Scientist: The target is an NYN domain-containing protein from Brassica, possibly just one domain of it: MSSFSFSGNYAMAETGVFWDLNQCEIPVGLSAKDVMSVIRKNLLALGHKGQVSVRAYGEKRDHDFFLARIDFIELPAGDKNATHMKMIKDIVLWASERPEPSTLMLIMGATSFDFLETVEHLKRDKKFLFLYVHPPPPMVISISVDGSG

The starting minibinder is: MKKKKRKFILEIENPSEDGKPPTEEELKEMKEIIKKRFKELLEAEGEDAEVEVEVSKNEKGNVLVFIVLY

The predicted pose of the binder on its target:
């Protein structure tokens, strides 16, 4: 019965979020600020109450990432390997500068063996918690109107 | 207005403090805790969405959490 605390020693740890925007798009009808809110709700629901920093990687989009407090790193579309190589370099640097415990959230889909191997090395070297957010099937997101208040 | 679902698939590595994989009973308890917290967070922001959560374990021993808001 000791496994209830899935956030455990990570409840107050900082979470670094690294997001491949090309693989995990902002749903139609949502702003970058809406997605930041969703990221924070997911973390809080898992018991992670620490500070959250978010980096999003991809081609330029018509979203206000600065207002959402998301660090946007612009990279050309069509080169997933270059994007993931930039992400892993940033992840390794971020991890080298953080105390243990810390949490890493990876919002991405399929990636290279080299990326995965680097992540595995990081897991051996650091007491970090890894959270993976996988792309869902495509869906249409619209504003729900609920008059049952 | 059309209702829509928001779906999230989370994979959590090493979720237990002692490193042991969670039991089925523990997965059920994780499901209820996550659902309750998500619902409370939504209500605090004035959202009246239904929350569905499923929790399972994959072949790697990682915990998969499926969250659907509709």
């Amino acid at each position: 019965m000791s496994s209830f605390s899935f956030s455990g020693n990570y409840a107050m740890a900082e979470t670094g979020v690294f997001w491949d925007l090309n693989q995990c798009e902002i749903p139609v009808g949502l702003s970058a600020k809406d997605v930041m809110s969703v990221i924070r709700k997911n973390l809080l629901a898992l018991g992670h109450k620490g500070q959250v920093s978010v980096r999003a990687y991809g081609e330029k989009r018509d979203h206000d990432f600065f207002l959402a407090r998301i660090d946007f790193i612009e990279l050309p579309a069509g080169d997933k390997n270059a994007t993931h190589m930039k992400m892993i370099k940033d992840i390794v640097l971020w991890a080298s500068e953080r105390p243990e415990p810390s949490t890493l959230m990876l919002i991405m889909g399929a990636t290279s063996f080299d990326f995965l191997e680097t992540v595995e090395h990081l897991k051996r070297d650091k007491k970090f918690l890894f959270l993976y957010v996988h792309p869902p099937p495509p869906m249409v997101i619209s504003i729900s109107v609920d008059g049952s208040g | 207005m059309k209702k829509k679902k928001r779906k999230f698939i989370l994979e959590i590595e090493n979720p237990s403090e002692d490193g042991k994989p969670p039991t089925e009973e523990e997965l059920k308890e994780m499901k209820e805790i996550i659902k309750k917290r998500f619902k409370e967070l939504l209500e605090a922001e004035g959202e009246d969405a239904e929350v569905e959560v499923e929790v399972s374990k994959n072949e790697k021993g990682n915990v998969l959490v499926f969250i659907v808001l509709y």

Colleague: All structures here are computed, and every verdict on binding is derived from them rather than measured.

Scientist: What does L10V do? Binder Leu10, in the first strand, only grazes target Asn42, Tyr132 and Val133.

Colleague: It is predicted to be harmless, so the starting design remains the current lead. Valine brushes target Asn42, Leu46 and Tyr132, and probably has little contact to lose.

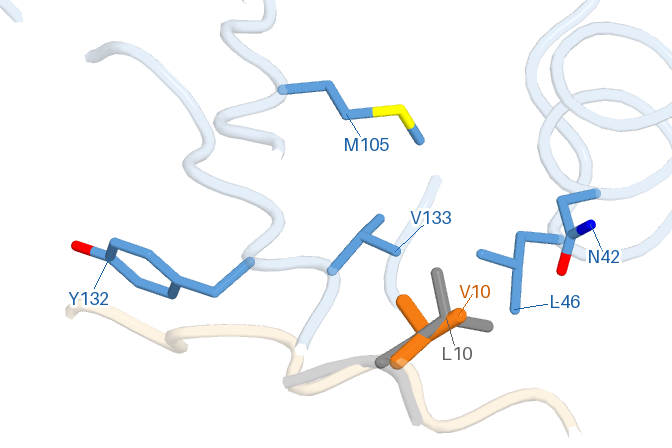
L10V near target Asn42, Leu46, Tyr132 and Val133, with the old side chain gray, the new one orange and target residues blue. These views use one predicted model apiece and draw its polar contacts as dashes; the discussion ignores those that don't recur across predictions.

Scientist: And L41R? Binder Leu41, in the first helix, rests against target Lys41 and Leu44.

Colleague: A large predicted loss, with no reliable placement of the binder. Arginine probably spoils a hydrophobic contact while bringing positive charge near the target's lysine.

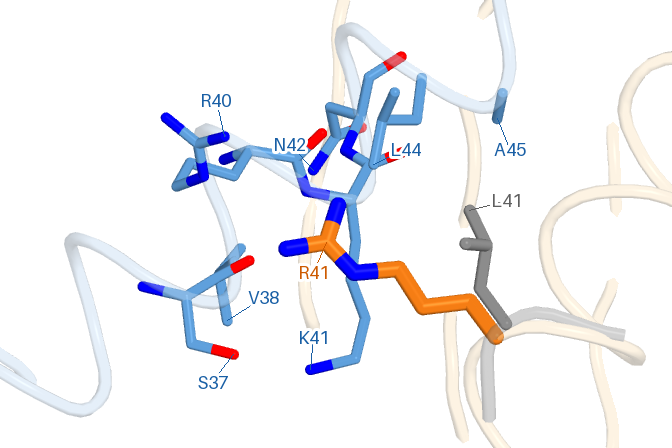
L41R overlaid on the earlier pose, beside target Lys41 and Leu44.

Scientist: In that helix, binder Phe38 lies across target Lys41, Asn42 and Ala45. How does F38E fare?

Colleague: It ranks far worse, and its position on the target is uncertain. A possible attraction to the lysine apparently cannot replace the ring's broad nonpolar surface.

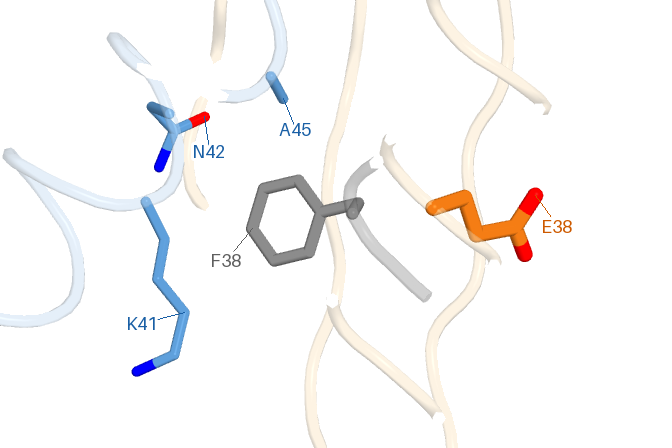
F38E overlaid on the earlier pose, beside target Lys41, Asn42 and Ala45.

Scientist: What about E45D? Binder Glu45, further along the helix, touches target Lys41 and forms a salt bridge with it.

Colleague: This mutant is predicted to bind better and becomes the current lead. Aspartate keeps both interactions, so the contacts don't explain the gain. Perhaps a shorter side chain gives up less freedom in pairing.

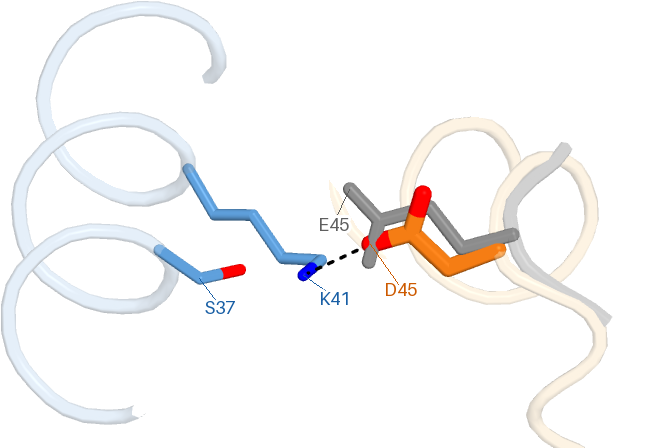
E45D with target Ser37 and Lys41.

Scientist: Binder Ile9, in the first strand, makes a backbone hydrogen bond with target His134 and leans on His134 and Pro137. What happens with I9S?

Colleague: It ranks worse. The backbone bond survives, but both side-chain contacts go, suggesting that nonpolar bulk adds to the strand pairing.

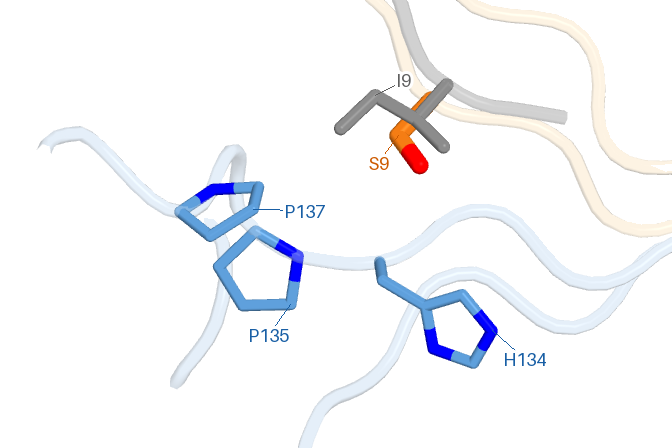
I9S with target His134, Pro135 and Pro137.

Scientist: In the current lead, binder Leu10 touches target Asn42. And with L10P?

Colleague: The mutant is predicted to bind much worse. The binder shifts, proline meets target Leu46, and binder Ile9 loses its backbone bond and packing with target His134. Proline lacks an amide hydrogen and restricts the backbone, so it likely distorts the strand.

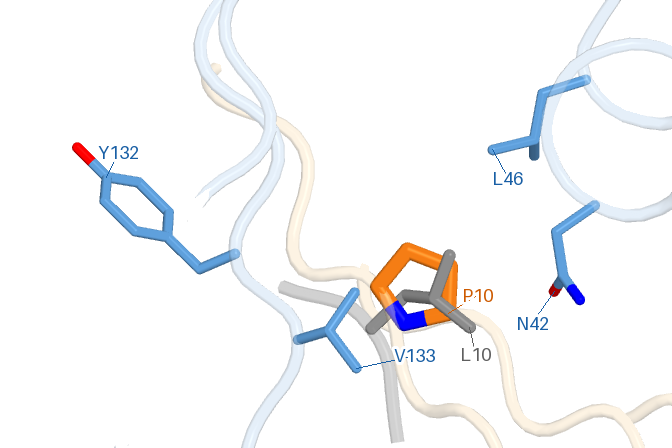
L10P with target Asn42, Leu46, Tyr132 and Val133.

Scientist: How about R37A? Binder Arg37, in the first helix, sits against target Ala45 and hydrogen-bonds to its backbone.

Colleague: That is a large predicted loss. Alanine still touches target Ala45 but cannot make the bond, which may help anchor the binder's helix.

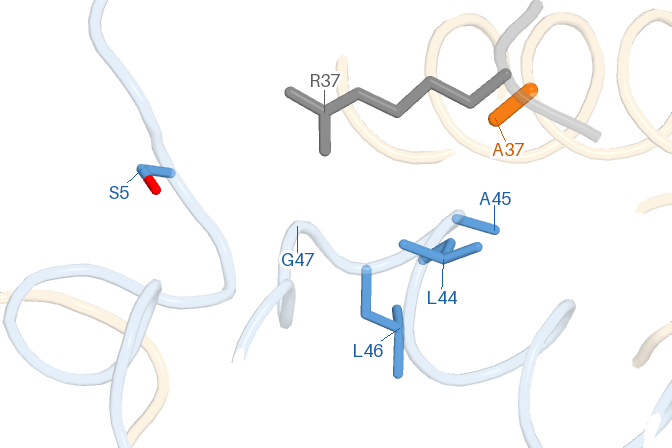
R37A with target Leu44, Ala45, Leu46 and Gly47.

Scientist: Binder Phe8, in the first strand, contacts target Val38. What comes of F8L?

Colleague: It ranks far worse, leaving no trustworthy binding arrangement. Leucine is hydrophobic too, so its branched shape or shorter reach may be the trouble.

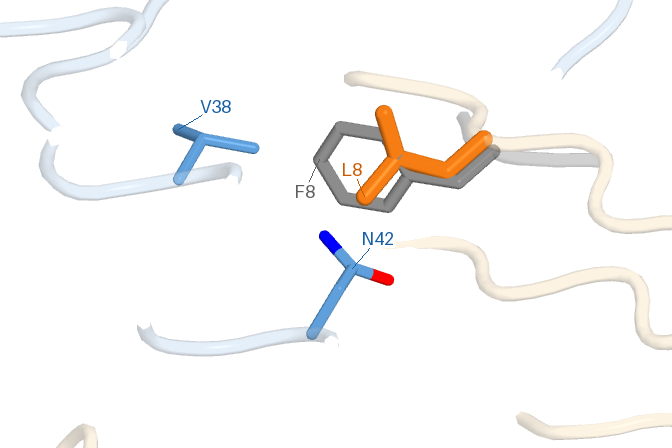
F8L with target Val38 and Asn42.

Scientist: Back to binder Leu41, against target Lys41 and Leu44. What does L41K do?

Colleague: It is predicted to be very harmful, again without a dependable pose. Both positively charged replacements fare badly, which suggests this spot suits an uncharged, hydrophobic side chain.

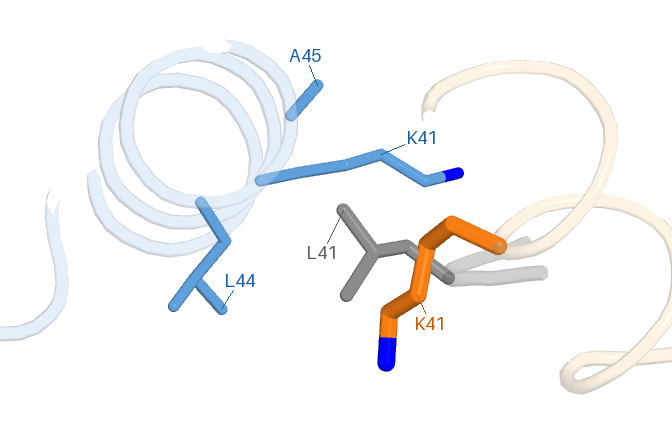
L41K with target Lys41, Leu44 and Ala45.

Scientist: And R37H, where the binder's arginine touches target Ala45 and bonds to its backbone?

Colleague: It ranks worse, though less severely than alanine. Histidine retains the contact and the hydrogen bond, which may soften the loss. The contacts leave the remaining shortfall unclear, but arginine's reach or charge could matter.

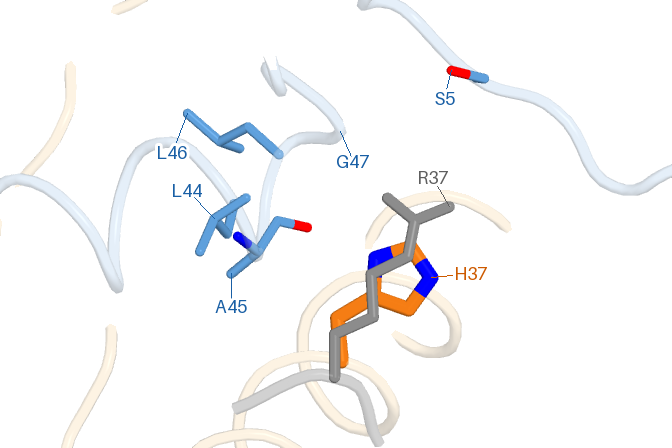
R37H with target Leu44, Ala45, Leu46 and Gly47.

Scientist: What about F38W, replacing the binder ring that covers target Lys41, Asn42 and Ala45?

Colleague: A predicted gain, and it joins E45D in the current lead. Tryptophan meets the same residues, while binder Leu42 loses contact with target Lys41. The larger ring plausibly covers this face of the target's helix more fully.

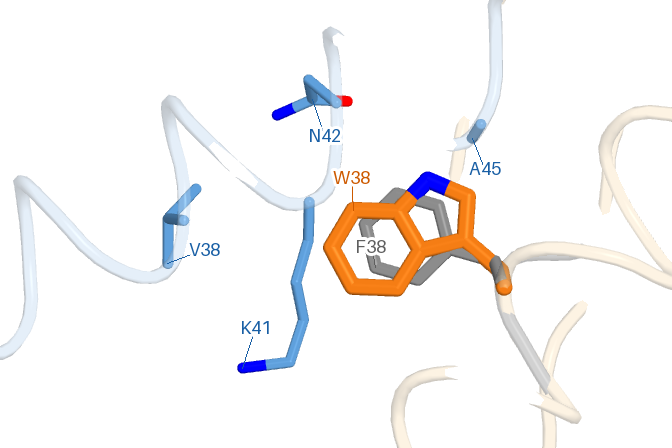
F38W with target Val38, Lys41, Asn42 and Ala45.

Scientist: Binder Pro15, in the loop after the first strand, touches target Leu129. How does P15V compare?

Colleague: It ranks about the same, so proline stays. Valine keeps that contact, and binder Trp38 picks up a hydrogen bond to target Asn42. Either compact nonpolar residue seems adequate.

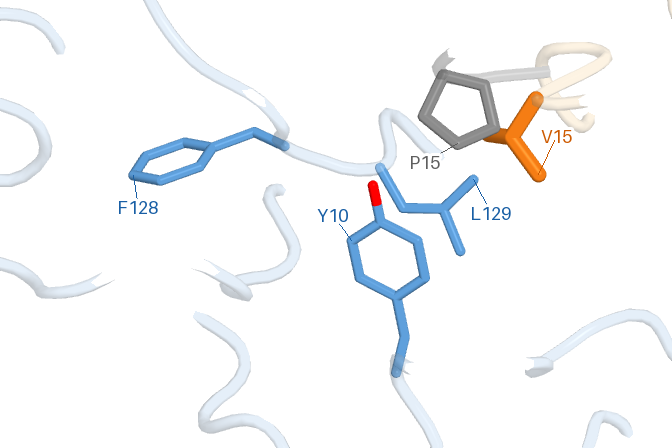
P15V with target Tyr10, Phe128 and Leu129.

Scientist: What if binder Arg37, with its packing and backbone bond to target Ala45, undergoes R37Y?

Colleague: The mutant is predicted to bind far worse. Tyrosine keeps the packing but loses the bond. Both replacements lacking that bond fall furthest, so bulk seems a poor substitute for a well-placed donor.

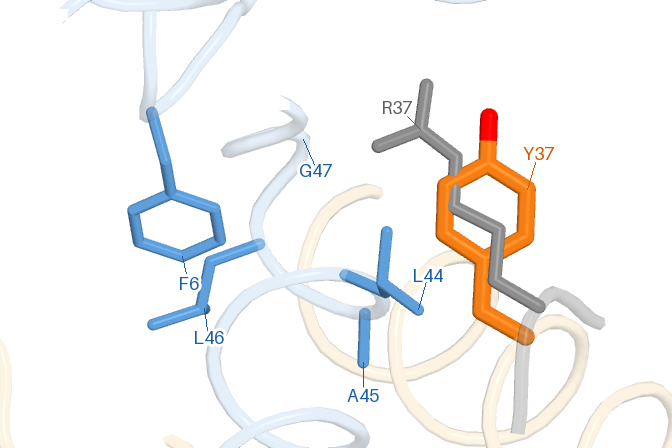
R37Y with target Phe6, Leu44, Ala45 and Leu46.

Scientist: Binder Glu11, in the first strand, pairs backbones with target Tyr132, lies against it and hydrogen-bonds to His134. What does E11S give?

Colleague: A predicted loss. Serine keeps both bonds and touches target His134, but the binder shifts. Packing against target Tyr132 disappears, as does binder Glu13's hydrogen bond to it. Glutamate's length probably helps seat the strand.

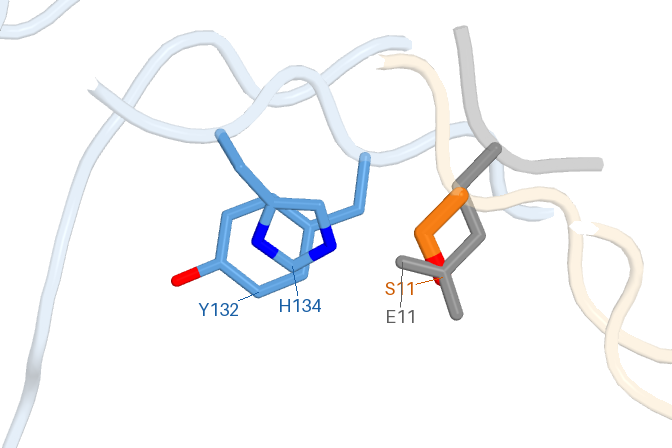
E11S with target Tyr132 and His134.

Scientist: Next door, binder Ile12 nestles against target Leu46 and Leu131. What about I12Q?

Colleague: This swap is predicted to be helpful and is added to the current lead. Glutamine gives up target Leu46, keeps Leu131 and reaches Phe6 and Leu129. It also hydrogen-bonds to target His48 and the Phe6 backbone, while binder Trp38 bonds to target Asn42. The site apparently has polar partners at its rim that isoleucine cannot use.

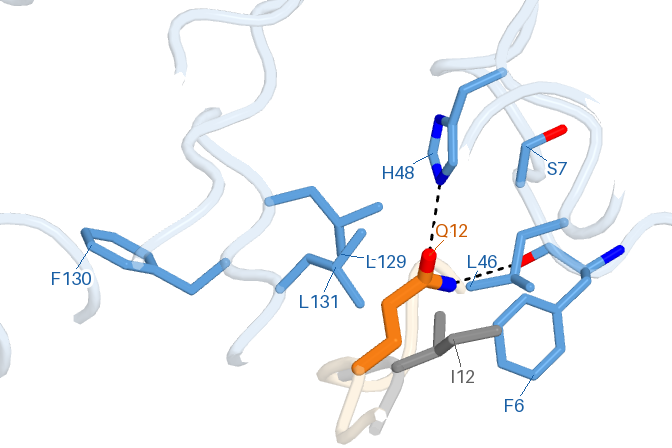
I12Q with target Phe6, Leu46, His48, Leu129 and Leu131.

Scientist: Binder Phe8 now contacts target Val38 and Asn42. How does F8M do?

Colleague: There is no clear predicted change, and phenylalanine stays. Methionine only skims those residues, so a ring isn't essential here. Its flexibility might fit where leucine's branching doesn't, but the rest of the binder has changed too, and the contacts don't settle it.

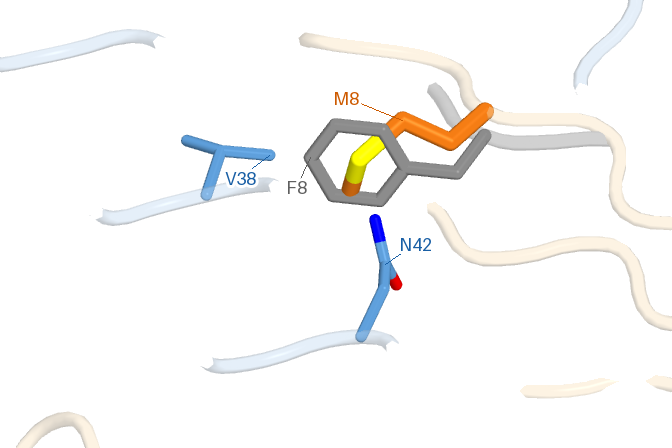
F8M with target Val38 and Asn42.

Scientist: And L10V in this background, where binder Leu10 touches target Asn42 and Val133?

Colleague: It again ranks about level, and leucine is kept. Valine lightly touches those residues plus target Leu46, Leu131 and Tyr132, while binder Trp38 loses its bond to target Asn42. A strand-friendly backbone seems to matter more here than exact size.

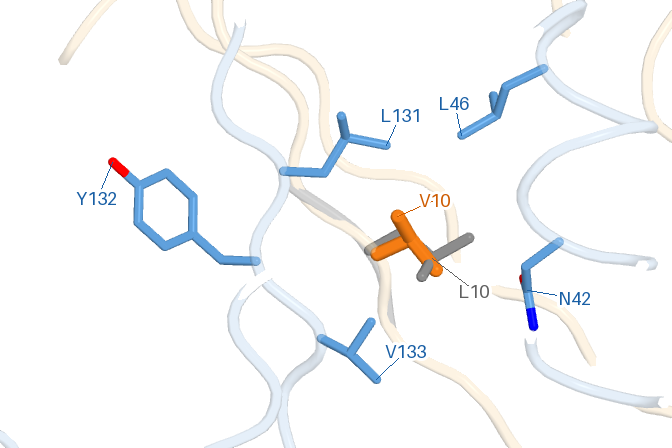
L10V with target Asn42, Leu46, Leu131, Tyr132 and Val133.

Scientist: Which design is best overall?

Colleague: The one carrying I12Q+F38W+E45D, which is predicted to bind far better than the start, with a confidently modelled interface. Its sequence is: MKKKKRKFILEQENPSEDGKPPTEEELKEMKEIIKKRWKELLEADGEDAEVEVEVSKNEKGNVLVFIVLY

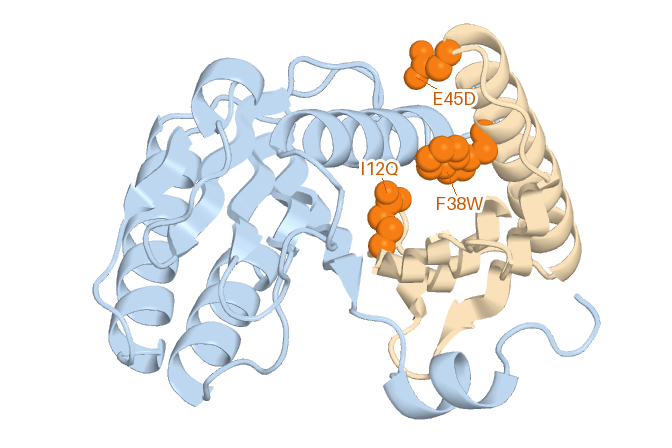
The final complex, with the target pale blue, the binder pale orange and side chains that differ from the start as orange spheres.

Scientist: So what does this target want from a binder?

Colleague: The predictions favor a strand that pairs with the target's backbone at Phe130, Tyr132 and His134. Along that binder strand, they favor phenylalanine or methionine at 8, nonpolar bulk at 9, leucine or valine at 10, and glutamate over serine at 11. At 12 they prefer glutamine, which combines packing with hydrogen bonds to target Phe6 and His48. Binder Glu13 adds a salt bridge to target Lys123, though no swap tests it.

They also favor a helix laid against target Lys41 through Ala45. On the binder, that means arginine at 37 to bond with the target's backbone, a large aromatic at 38, leucine at 41, and aspartate at 45 to pair with the target's lysine. They disfavor proline at binder position 10, serine at 9 or 11, leucine at 8, losing the hydrogen bond from 37, glutamate at 38 and positive charge at 41.